Designing a Minibinder for a Metal/Formaldehyde-Sensitive Transcriptional Repressor

How can one small protein cover a surface that is partly oily and partly charged? This site on a metal/formaldehyde-sensitive transcriptional repressor is mostly helical, with leucines and alanines lying among glutamates and arginines. A binder has to fit the nonpolar patches while accommodating charges of both signs.

Target sequence: MSHLTHPEDKSALLSRIRRLKGQIEAIERAVEADRDCGGILHLVASVRGAVSGLTAELIESHLAHHIREVDDPEARRRGAEELSKALRIYLK

Starting binder sequence: SPDEEIKQIIKEIMEKMLKKLKLTPEIKSEINKLISAIDNDELTQEEVLENFINIIYMIAGVEPQ

The two are predicted to dock like this:
Amino acid sequence: MSHLTHPEDKSALLSRIRRLKGQIEAIERAVEADRDCGGILHLVASVRGAVSGLTAELIESHLAHHIREVDDPEARRRGAEELSKALRIYLK
Amino acid sequence: SPDEEIKQIIKEIMEKMLKKLKLTPEIKSEINKLISAIDNDELTQEEVLENFINIIYMIAGVEPQ
Repeated sequence: MSHLTHPEDKSALLSRIRRLKGQIEAIERAVEADRDCGGILHLVASVRGAVSGLTAELIESHLAHHIREVDDPEARRRGAEELSKALRIYLK
Repeated sequence: SPDEEIKQIIKEIMEKMLKKLKLTPEIKSEINKLISAIDNDELTQEEVLENFINIIYMIAGVEPQ
């Protein structure tokens, strides 16, 4: 996956990751406390949405920094191939 | 369902692309057509993925291998 060199992208990704960590911790606590299944499933659904958002941010960041902004056509081809392979693997 | 999840992830990516990237009118048109096709349930998951990959190569300005 891409190497992130722009502070804005890294900060946004870390913010999403920190939120996700908190959501996972909330699920752990709910299971430890034997909370109802419906409540735990609600928390799990929220985590799935957060992971989807993180995935979208990573892929957009790759497009911006490793494809669109790259001047060398062969480097752009490699970026497109890498992203396409990742999409076929990770979106399953 | 997993198929719906993949389509929604791809749609979310394309929405971010429209917002954050400077794209040609041609590429924006292809993105909006794909979003519409997803919203109207006109494509399978594999068709959505392949259309999105074609858009990636359009952005790259190169042909797939």

Every structure and effect described here comes from a computed prediction of the interface, not from measurement. Each mutant carries substitutions in the binder and is compared with the working design, the best so far. Substitutions carry forward only when the mutant ranks higher.

Q: Is binding to the target enhanced by I13L+E50W?

A: No, predicted binding is greatly diminished. Binder L13 keeps the contacts with target A56 and I59 and adds E60, while W50 gives up a salt bridge to target R88 and finds no steady partner. Binder contacts with target S52 and R68 also disappear. Either leucine's different branching or the bulky, uncharged tryptophan could be responsible.

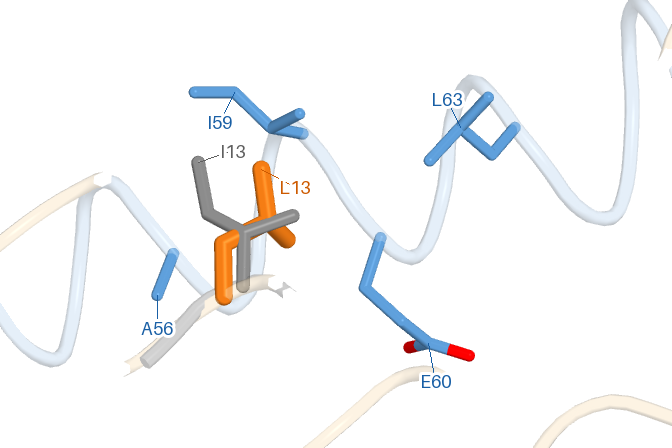
I13L beside target A56, I59, E60 and L63, with the old side chain gray, the new one orange and target residues blue. Dashes in these pictures mark polar contacts in a single prediction; the text counts only contacts that most of the models share.

Q: Is M17Q+I59K an upgrade?

A: No, it is a large predicted downgrade. Binder Q17 still touches target L63 and adds a hydrogen bond to E60. At binder position 59, however, nonpolar contact with target R68 gives way to a positive charge beside that arginine, and binder K20 draws near it too. Repulsion is a plausible cause, as is placing a polar amide against leucine.

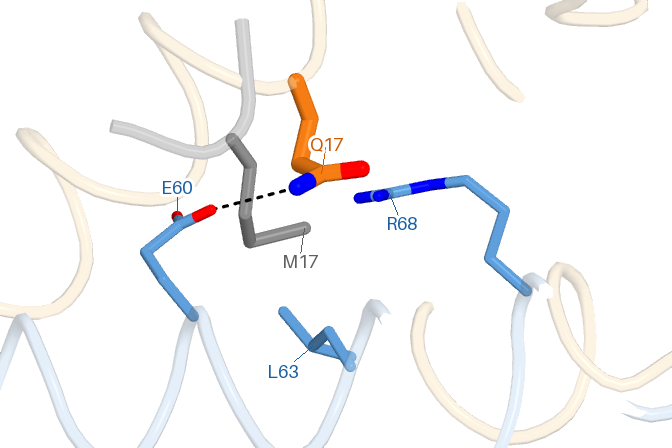
M17Q with target E60, L63 and R68.

Q: Would E12D+I59P likely compromise the binder's hold on the target?

A: Yes, the predicted hold is far weaker. Binder E12 normally meets target S52 and A56, and binder I59 meets target R68, but the mutant cannot be placed reliably, so its contacts are unknown. Proline lacks a backbone amide hydrogen and may disturb the binder's third helix.

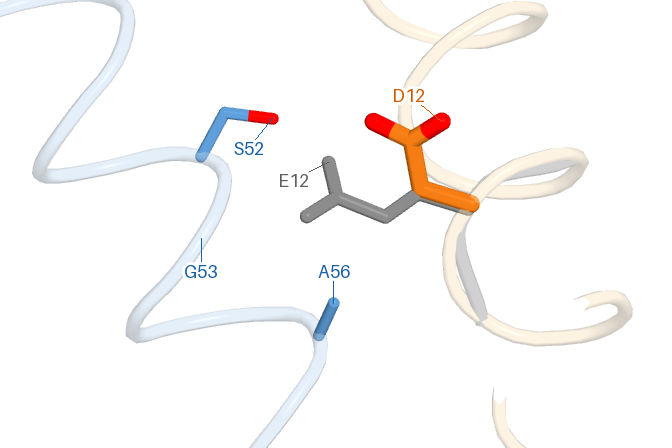
E12D overlaid on the working design's pose, near target S52, G53 and A56.

Q: Is I6L+K16G worth synthesizing if the goal is tighter binding?

A: Probably not; predicted binding looks unchanged. Binder L6 rests against target L91 as isoleucine does. G16 loses the lysine's salt bridge to target E57 and most of its packing, but also removes a positive charge near target R16. Those effects may offset each other.

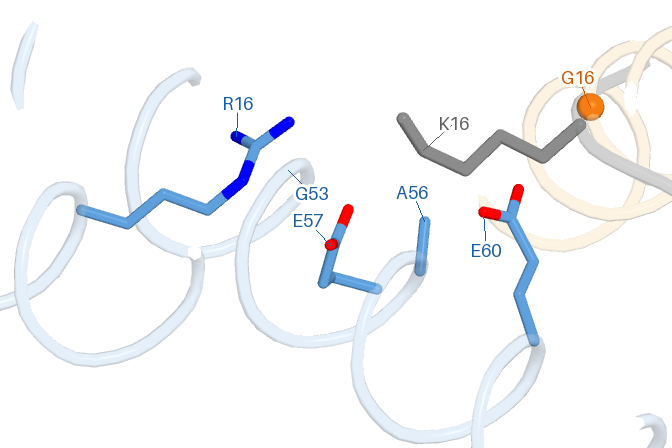
K16G with target R16, A56, E57 and E60.

Q: Does E12M+K20R enhance binding?

A: Yes, modelled binding is enhanced. Binder M12 trades a hydrogen bond to target S52 for packing against it and stays on A56. R20 forms salt bridges with both target E57 and E60, where lysine pairs only with E57. Arginine's broad charged tip plausibly suits this acidic pair, though either substitution could supply the gain. Both enter the working design.

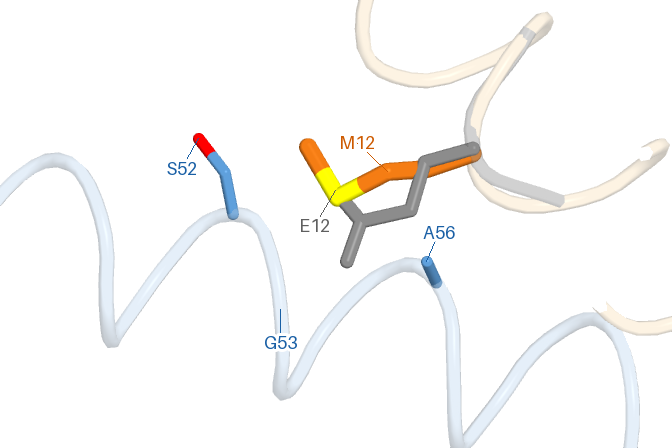
E12M with target S52, G53 and A56.

Q: Is K22F+I59W an upgrade?

A: No, the prediction is a steep downgrade. Beforehand, binder K22 grazes target R68 and binder I59 lies against it. The mutant has no dependable placement, so contacts cannot explain the result, although two large rings might crowd that spot.

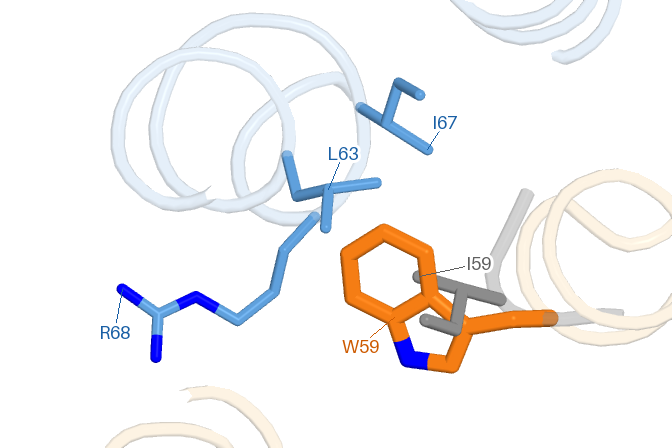
I59W with target L63, I67 and R68.

Q: Would I6M+I59F likely compromise the hold?

A: Unlikely; the computed hold stays about the same. Binder M6 keeps target L91 but loses the contact that I6 now makes with K92. F59 extends from target R68 to L63 and I67. An aromatic ring apparently fits here, but the pair brings no net benefit.

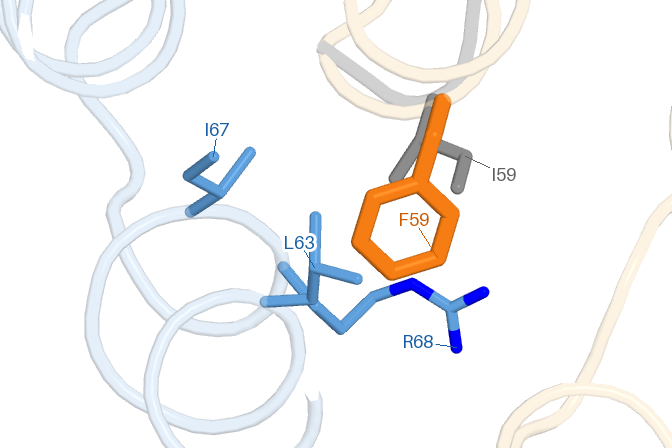
I59F with target L63, I67 and R68.

Q: Is I6K worth synthesizing for tighter binding?

A: Yes, likely worth it, as predicted binding improves. Binder K6 preserves the packing against target L91 and K92 and adds a hydrogen bond to the K92 backbone. Lysine's carbon chain seems to stand in for isoleucine while its amino group secures the end of the target chain. Binder I13 and L49 also gain contacts with target E60 and K92, respectively. I6K joins the working design.

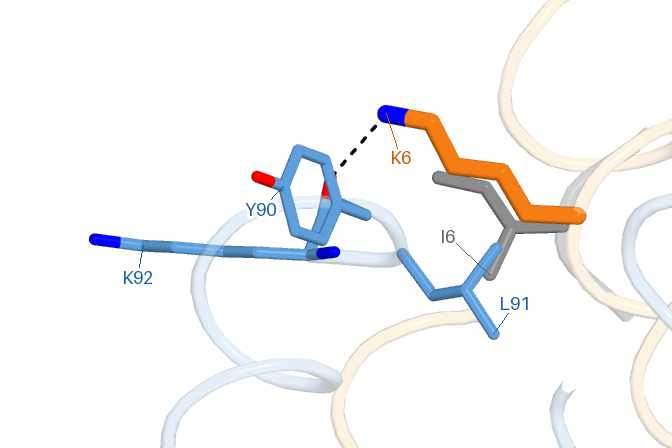
I6K with target Y90, L91 and K92.

Q: Is binding enhanced by E5R+R20E?

A: No, it is predicted to be diminished. Binder R5 still touches target R48, but like charges replace a salt bridge. E20 loses the bridges to target E57 and E60 and only brushes the latter. Both reversals oppose the local target charge, so both probably contribute.

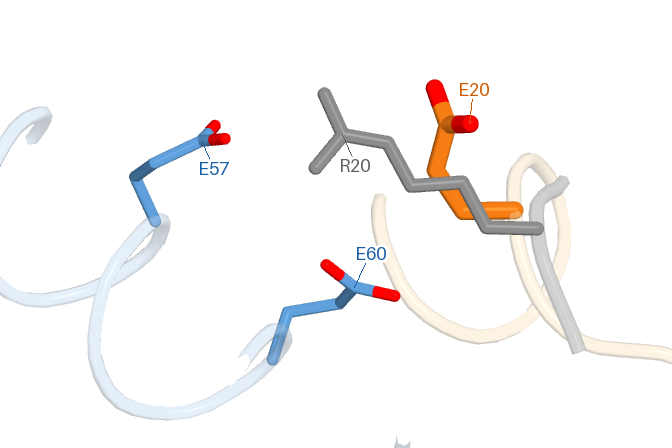
R20E with target E57 and E60.

Q: Is I9V+F52K an upgrade?

A: No, it is a modelled downgrade. The shorter binder V9 retains target S52 and L91 but no longer reaches T55. Binder F52 sits against target L87, whereas K52 only skims L63 and L87. Thinner packing and a charge among leucines are both plausible costs.

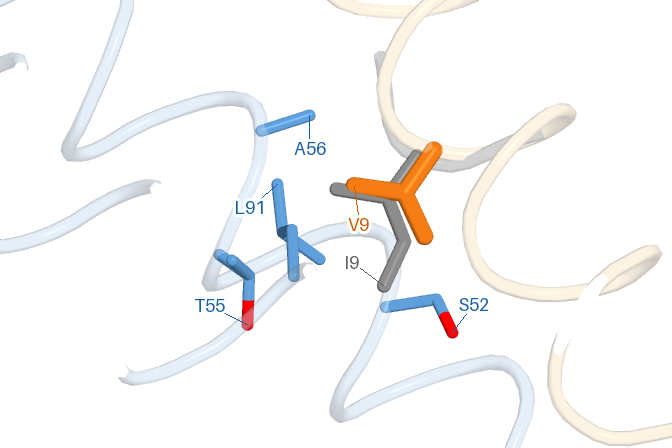
I9V with target S52, T55, A56 and L91.

Q: Would I10A likely compromise the hold?

A: Yes, the hold is expected to weaken. Binder I10 leans on target L91, which alanine hardly reaches. Binder I9 picks up target Y90, but binder I13 and I59 lose their contacts with target E60 and R68. This lone substitution suggests that nonpolar bulk at position 10 helps seat the binder.

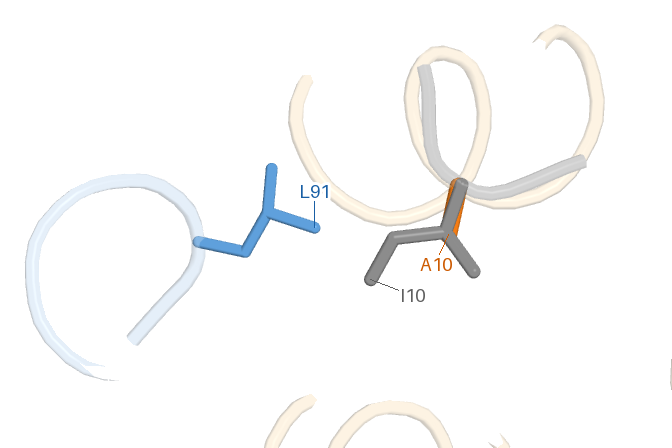
I10A with target L91.

Q: Is M17P+K22E worth synthesizing for tighter binding?

A: No, it is predicted to bind worse. Binder P17 loses most of methionine's contact with target L63, and neighboring K16 loses packing against target A56 and E57. E22 keeps its hydrogen bond to target R68, which uses the binder's backbone. Proline distorting the first helix is a reasonable suspect, though its effect is not isolated.

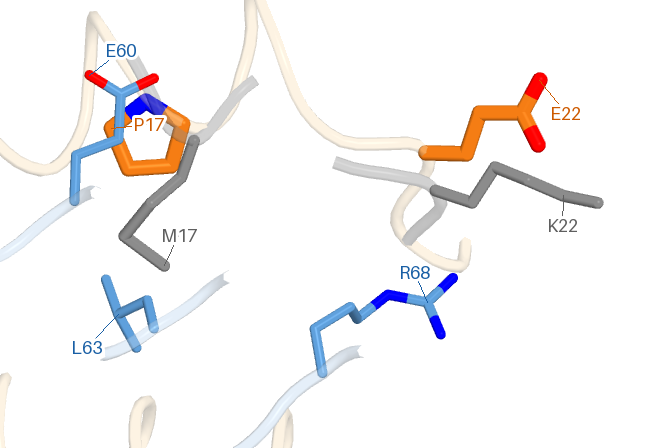
M17P+K22E with target E60, L63 and R68.

Q: Does E5Y+R20N enhance binding?

A: No, computed binding is diminished. Binder Y5 lies against target R48 and hydrogen bonds to S52, but forfeits the salt bridge. The short, neutral N20 loses the bridges to target E57 and E60. Neutral polar groups appear to be poor replacements for this set of charge pairs.

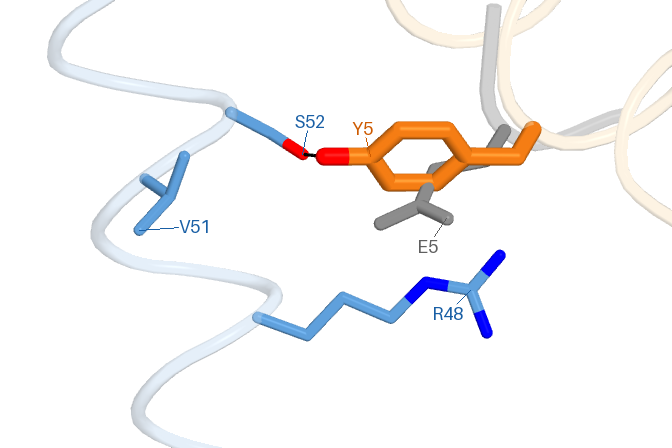
E5Y with target R48, V51 and S52.

Q: Is A60D an upgrade?

A: No, it is a predicted downgrade. Binder D60 keeps alanine's backbone hydrogen bond and packing with target R76, forms salt bridges to R76 and R77, and adds contacts with A80 and the R77 backbone. These gains do not explain the decline. Stripping water from aspartate, or its weaker preference for a helix, may outweigh them.

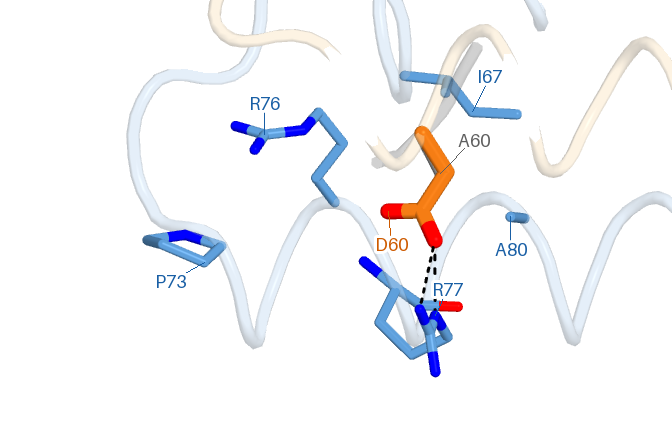
A60D with target P73, R76, R77 and A80.

Q: Would E50Y+E63Q likely compromise the hold?

A: Unlikely; the modelled hold is essentially unaltered. Binder Y50 loses the salt bridge to target R88 and has no steady contact, while Q63 gains a backbone hydrogen bond to target R77. Either the bridge matters little or the two changes balance.

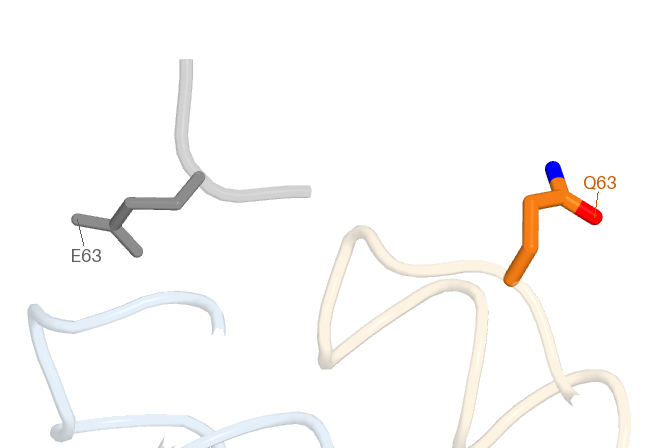
E63Q, with the earlier binder overlaid on the mutant's pose.

Q: Is I13A+I59V worth synthesizing for tighter binding?

A: Yes, likely worth it; predicted binding is tighter. Binder A13 keeps target A56 and I59 while releasing E60, and V59 keeps the contacts that isoleucine now makes with target L63 and R68. Binder F52 gains target I59, and binder Q65 gains target R77. Smaller side chains may let the helices settle together, though neither substitution can take sole credit. Both are kept.

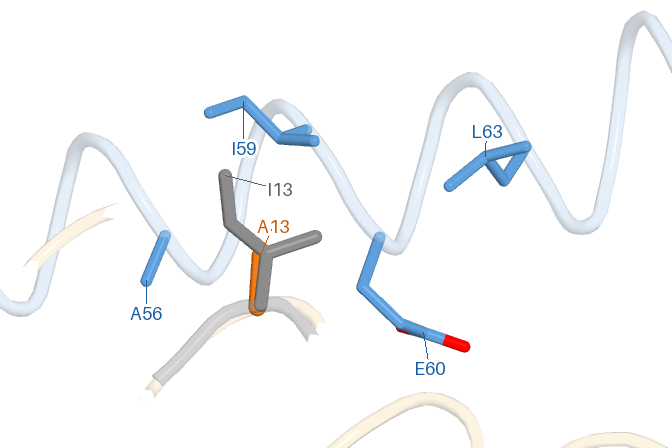
I13A with target A56, I59, E60 and L63.

The best design overall is this last mutant, which carries I6K+E12M+I13A+K20R+I59V relative to the start. Its predicted binding is far better, and its interface is modelled with confidence.

Final binder sequence: SPDEEKKQIIKMAMEKMLKRLKLTPEIKSEINKLISAIDNDELTQEEVLENFINIIYMVAGVEPQ

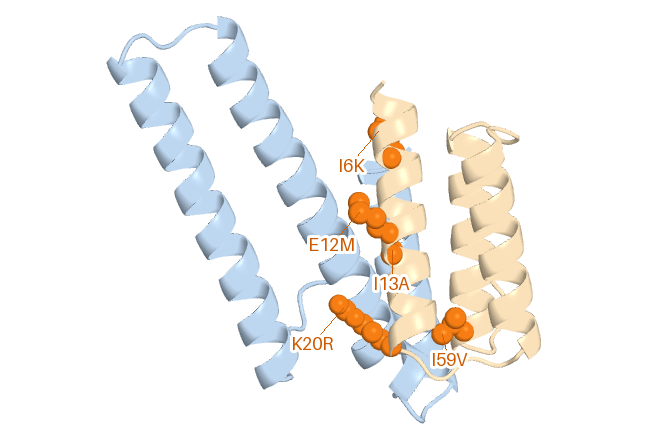
The final complex, with the target pale blue, the binder pale orange and side chains that differ from the start as orange spheres.

What does this target want from a binder? The predictions favor a nonpolar core supplied by the first and third helices. Binder I9 and I10 cover target L91, binder M17 meets target L63, and binder F52 meets target I59 and L87. Binder L49, I53 and I56 extend that surface, though no mutant tests them. Small side chains do well as a pair at binder positions 13 and 59, and alanine is preferred to aspartate at 60.

Around that core, the predictions favor lysine at binder position 6 for the target's terminal backbone, glutamate at 5 facing target R48, and arginine at 20 facing target E57 and E60, accompanied by methionine at 12. The salt bridges from binder positions 16 and 50 look more negotiable. The changes to avoid, judging mostly from paired substitutions, are reversed or neutralized charges at binder positions 5 and 20, lysine at 52 or 59, proline within the helices, alanine at 10, and large rings at 22 and 59 together.